Designing a minibinder for an HTH LytTR-type domain

The target is an HTH LytTR-type domain-containing protein from Eubacteriales.

Target sequence: MKVKISYIEPEKTERAELYVVRGHQSLETLVQVIEKESYKEKVLYVTDKDEKYQISCTHIFFIESIGEKILVHTEKKVFQCKKRLYELEKELPEYFSRISKSVILNLRQVEYYRPQLNGIMKANLYNREEVYISRKYLREIRSKIGG

Starting minibinder: MKYNFGPGIVYLGDIPYSYSGEPLSETRVSFAVHLNDDFSATVYFDLDENDEIYEAEVSIRRADGTRADEDEVELYFSSAFRAARRAFLAIKAQ

All structures and binding outcomes here are computed predictions, not laboratory measurements.

Trial 1 sets E70Y against the starting design, our first incumbent, and predicted binding is far weaker. E70, in the binder's first helix, has no steady contact with the target, yet with tyrosine there the binder cannot be placed confidently. The contacts do not explain why.

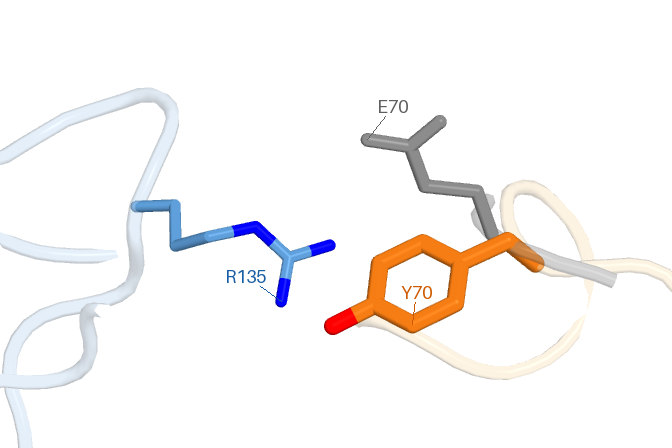
E70Y near target R135, overlaid on the incumbent's pose, with the old side chain gray, the new one orange and the target blue. Each close-up shows one of several predicted models, with close polar atoms joined by dashes; some don't hold up in repeat predictions, and the text doesn't count them.

Trial 2 combines D14Y, E57N and R82F for a large predicted regression. In the incumbent, loop residue D14 forms a salt bridge with target K69, and E57 on strand 5 grazes target L117. R82, on the helix, rests against target F62 and pairs with target E64 and E129. The variant has no reliable pose, plausibly because aromatic rings cannot replace those salt bridges.

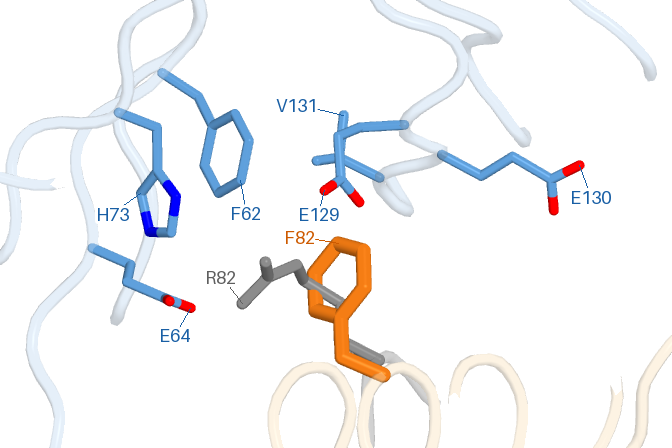
R82F overlaid on the incumbent's pose, near target F62, E64 and E129.

Trial 3, with A56V, D71N and R82D, is expected to be a much worse binder. A56 on strand 5 normally touches target Y132 and makes a backbone hydrogen bond to target Q116, while D71 on the helix pairs with target K101. No convincing complex emerges. Putting an acid at position 82 beside the target's glutamates looks costly, though the changes cannot be separated here.

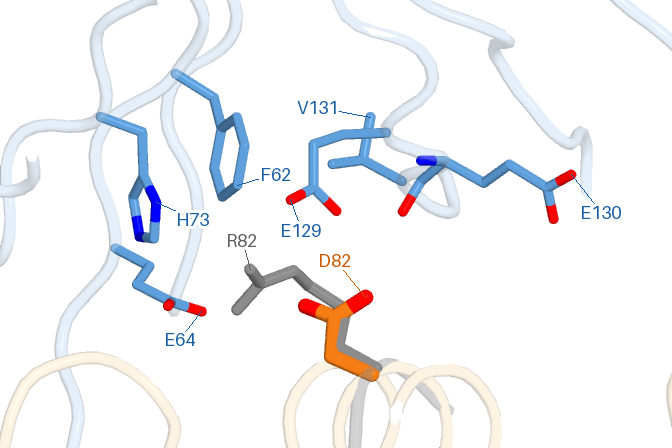
R82D overlaid on the incumbent's pose, near target F62, E64 and E129.

In trial 4, E74K is predicted to bind far more weakly than the incumbent. The helix's E74 lies against target K101 and hydrogen bonds to target S134. Lysine leaves the binder's placement uncertain, probably because it brings a positive charge up to another lysine.

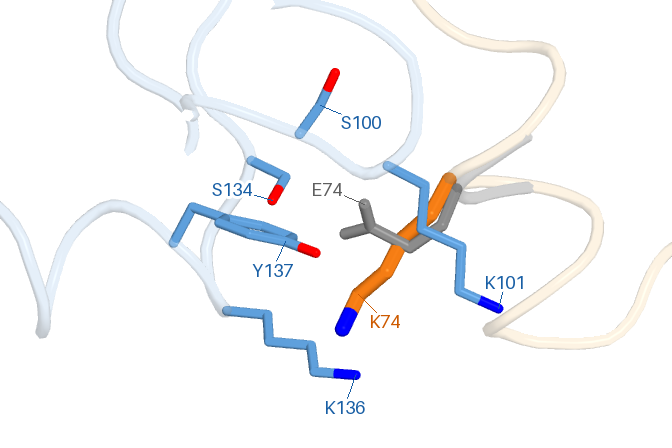
E74K overlaid on the incumbent's pose, near target K101, S134 and K136.

Trial 5 tries D71Y, a steep regression in modelled binding. Tyrosine lacks the charge for D71's salt bridge to target K101, and no dependable pose remains. The target seems to favor acids along this stretch of the helix.

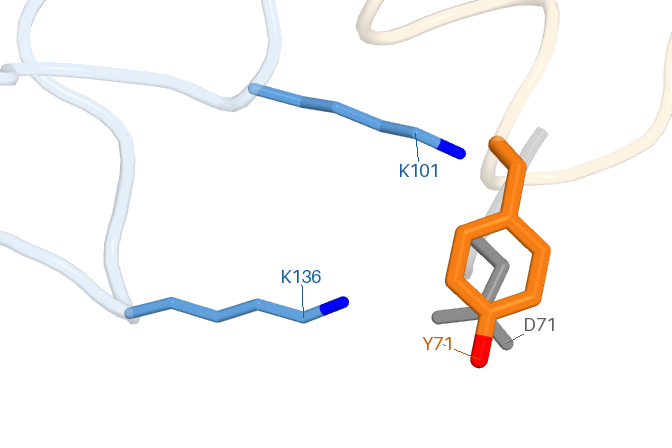
D71Y beside target K101 and K136.

Trial 6 makes L75S, S78R and R85S, all on the helix, and the prediction is a much worse binder. L75 normally leans on target K101, and S78 brushes target E64, S102 and V103. R85 forms salt bridges with target E129 and E130 and hydrogen bonds to the backbone of target R128. The variant does not dock convincingly, which could reflect lost contacts, crowding by the new arginine, or both.

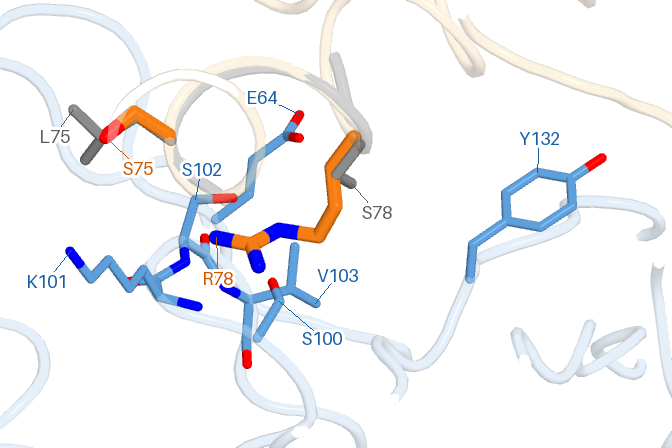
S78R and L75S overlaid on the incumbent's pose, near target E64, K101, S102 and V103.

Trial 7 sets I53Y, R82Y and R85E against the incumbent: far weaker, by prediction. Loop residue I53 only skims target R114 and K122, whereas both arginines engage the acidic patch formed by target E64, E129 and E130. Replacing them with a neutral ring and an acid may be why no clear pose is found.

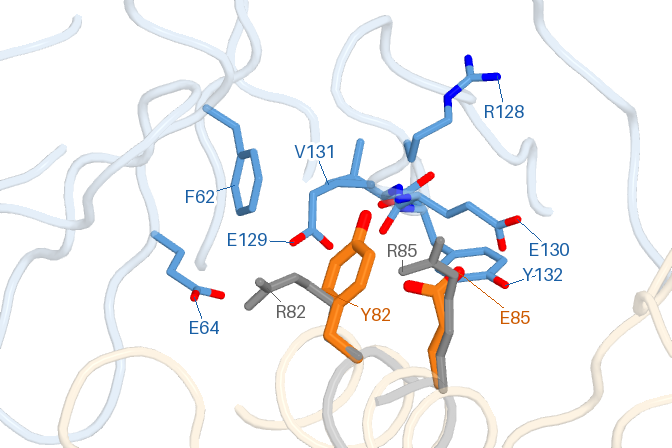
R82Y and R85E overlaid on the incumbent's pose, near target E64, E129 and E130.

Trial 8 brings F45I, E57V and D71Y, a large computed step back. F45 on strand 4 has no consistent target contact, E57 has only its light touch on target L117, and D71 supplies the bridge to target K101. The pose becomes uncertain. Since D71Y does that alone, we learn little about the other two.

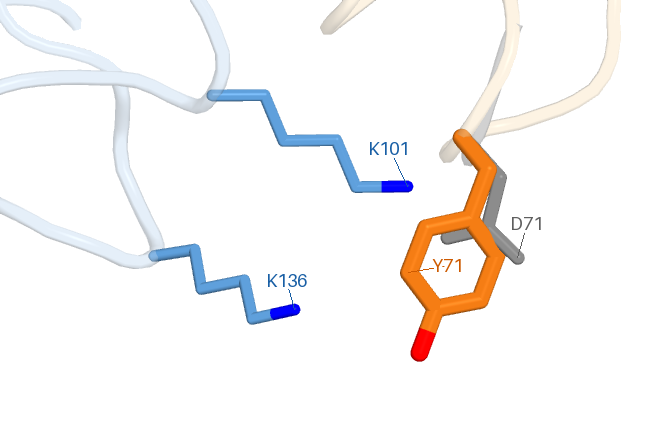
D71Y overlaid on the incumbent's pose, near target K101 and K136.

Trial 9, A56Y, is expected to make a far worse binder. Alanine fits against target Y132 while its backbone bonds to target Q116, and tyrosine yields no trustworthy arrangement. Its ring may be too large to let strand 5 approach so closely.

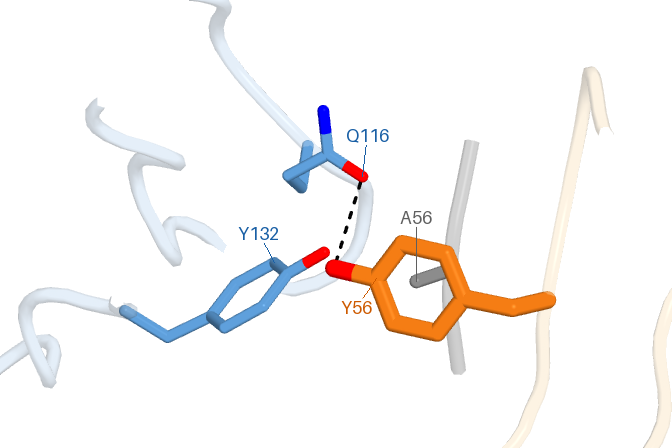
A56Y beside target Q116 and Y132.

In trial 10, R82N comes out far weaker than the incumbent in predicted binding. This change alone is enough to leave the pose unresolved. Short, neutral asparagine presumably cannot match arginine, which both lies along target F62 and forms salt bridges with target E64 and E129.

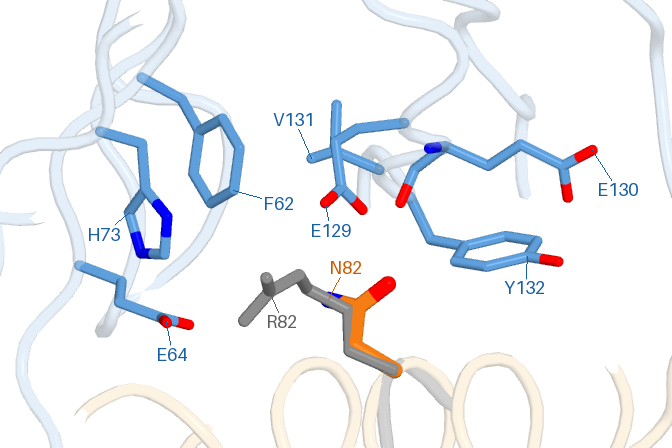
R82N overlaid on the incumbent's pose, near target F62, E64 and E129.

Trial 11 tries Y17F, a large predicted improvement. On strand 2, Y17 makes only glancing contact with target I66, whereas F17 settles against it. The two side chains differ by just a hydroxyl, and removing that polar group likely suits the hydrophobic isoleucine. This variant becomes the incumbent.

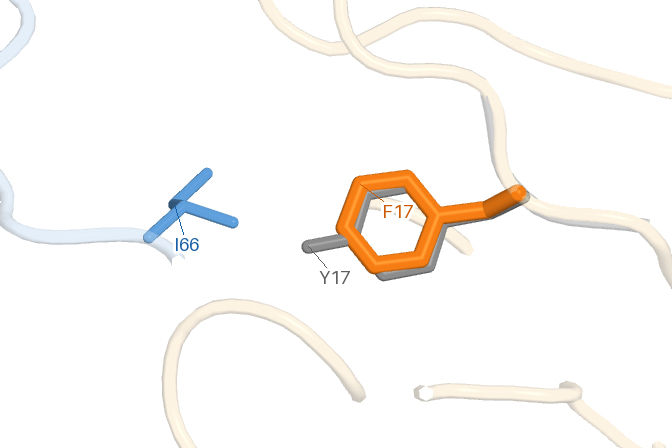
Y17F beside target I66.

Trial 12 adds Y54D, F77Y and R82N, giving what is expected to be a much worse binder. On strand 5, position 54 goes from brushing target R114 and Q116 to a backbone hydrogen bond with R114. On the helix, F77 sits against target S100, Y132 and S134; Y77 keeps Y132 but hydrogen bonds to target K122 and E130. N82 touches target E129 without the old salt bridges.

The whole binder shifts, with L12 leaving target I66 and E55 trading its backbone bond with target L117 for a salt bridge to target R114. R82N is a likely contributor, given trial 10, and the incumbent stays.

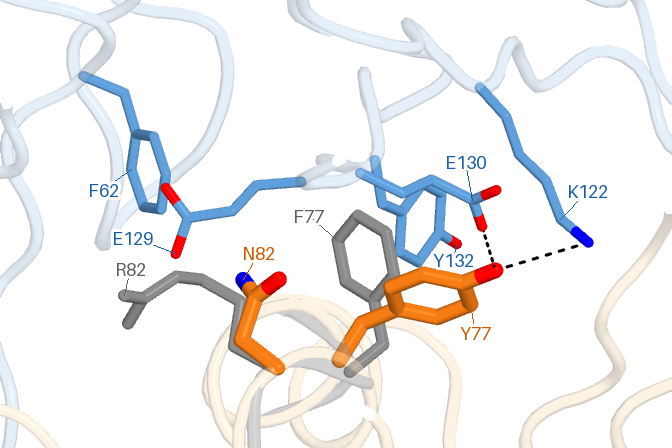
F77Y and R82N near target K122, E129, E130 and Y132, with the old binder overlaid on the new pose.

Trial 13 compares E55Q with the incumbent, and predicted binding is about equivalent. Either residue at this strand 5 position lies against target Q116 and L117 and hydrogen bonds to the latter's backbone. The charge appears dispensable, but the change is not kept.

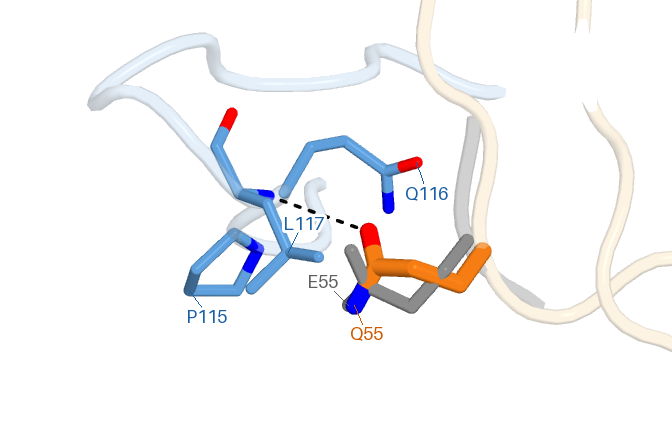
E55Q beside target P115, Q116 and L117.

Trial 14 takes Y54D alone, a predicted regression from the incumbent. Aspartate turns a faint contact with target R114 into a salt bridge and a backbone hydrogen bond, and the binder gains contacts with target E64, L71 and E130. However, neighboring E55 and A56 lose their hydrogen bonds to target L117 and Q116, respectively, and E55 comes away from Q116. Those losses along the strand may outweigh the attractive new charge pair.

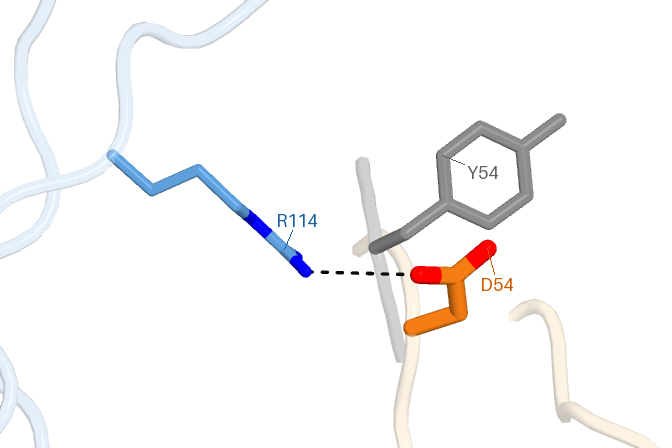
Y54D beside target R114.

Trial 15, L12R, is expected to give a far worse binder. L12 on strand 1 nestles against target I66, and with arginine there the complex cannot be modelled confidently. A long, charged side chain is probably a poor partner for this hydrophobic spot.

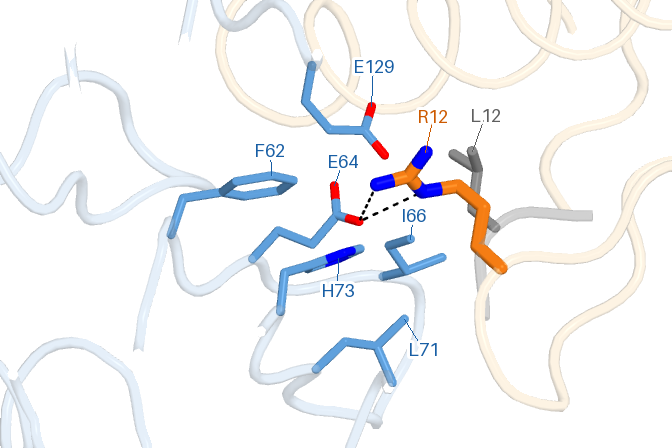
L12R near target F62, E64, I66 and L71.

In trial 16, S78N is predicted to bind more strongly than the incumbent. Serine hardly reaches target S100, S102 and V103. Asparagine hydrogen bonds to target S100 and the backbone of target Y132, and fits against target V103 and Y132. Its slightly longer side chain, with an amide that both donates and accepts hydrogen bonds, seems to span the gap.

Elsewhere, L75 gains a backbone hydrogen bond to target S102, while A56 loses its contact with target Y132 and R85 its bridge to target E129. S78N joins Y17F in the incumbent.

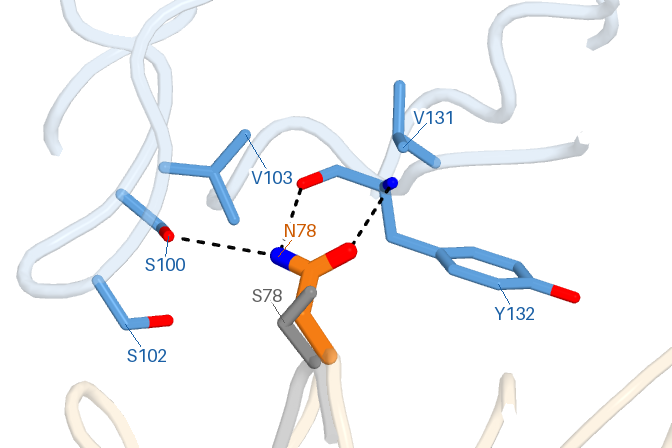
S78N among target S100, S102, V103 and Y132.

Trial 17 applies Y54D to this incumbent, with essentially no change in modelled binding. Aspartate again replaces a light touch with a salt bridge to target R114, this time without the neighboring losses of trial 14. Its effect seems to depend on the surrounding design, and Y54 stays.

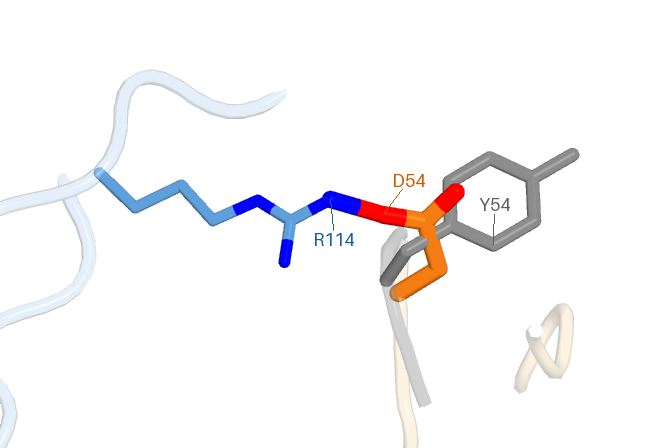
Y54D beside target R114.

Trial 18 combines A56V, E74D and F77M, and the prediction is a better binder. V56 keeps the backbone hydrogen bond to target Q116, adds one to target N118, and presses against target Q116 and Y132. D74 preserves the negative charge and the contacts with target K101, S134 and Y137, and now also meets target S100. M77 retains target Y132 and S134 but gives up target S100 and I120. Meanwhile, binder F81 picks up I120, and D71 tucks against target K101.

A little more bulk at 56, a shorter acid at 74 and a flexible side chain at 77 may fit better together, but none can be credited alone. All three are kept.

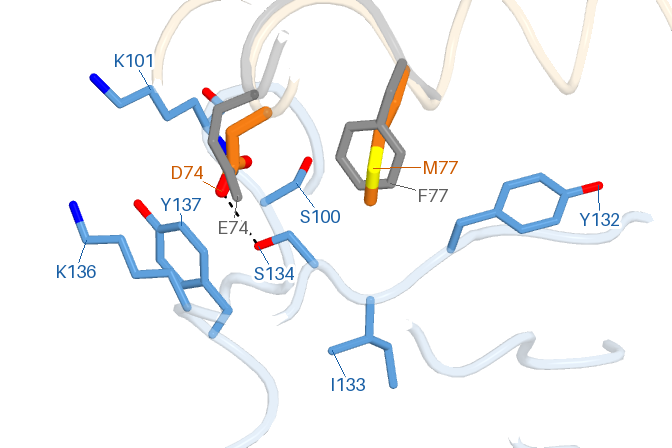
E74D and F77M near target S100, K101, Y132, S134 and Y137.

The best design overall carries Y17F, A56V, E74D, F77M and S78N. It is predicted to bind far better than the start, with a confidently modelled interface.

Final sequence: MKYNFGPGIVYLGDIPFSYSGEPLSETRVSFAVHLNDDFSATVYFDLDENDEIYEVEVSIRRADGTRADEDEVDLYMNSAFRAARRAFLAIKAQ

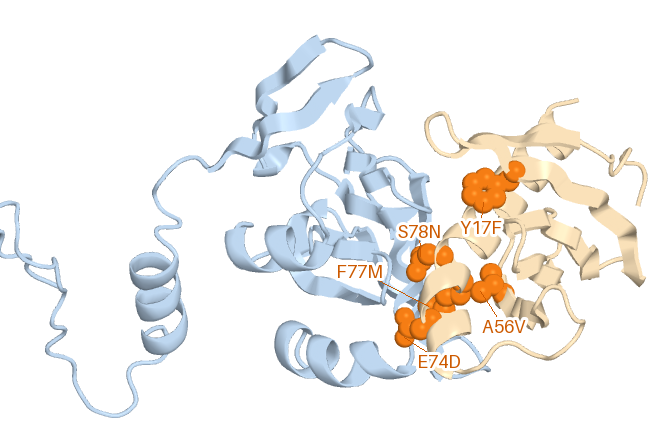
The whole final complex, with the target pale blue, the binder pale orange and side chains that differ from the start as orange spheres.

For this target, the predictions favor a helix whose charges complement the surface beneath it. That means acids at binder positions 71 and 74, beside target K101, and arginines at 82, 85 and 86, facing target E64, E129 and E130. Of those arginines, only R82 is tested alone. Between the charged groups, they favor a hydrogen-bonding asparagine at 78, flanked by hydrophobic side chains at 75, 77 and 81.

On the binder's strands, the favored design surrounds target I66 with nonpolar L12, I15 and F17, while nearby D14 pairs with target K69. Binder residues 53 to 56 form hydrogen bonds, largely through backbone atoms, along target R114 to N118. Position 55 accepts glutamate or glutamine, and 56 suits a compact side chain such as alanine or valine.

The predictions argue against arginine at 12, tyrosine at 17, 56, 70 or 71, lysine at 74, and giving up the arginine at 82. They also offer no reward for aspartate at 54, even though it adds a salt bridge.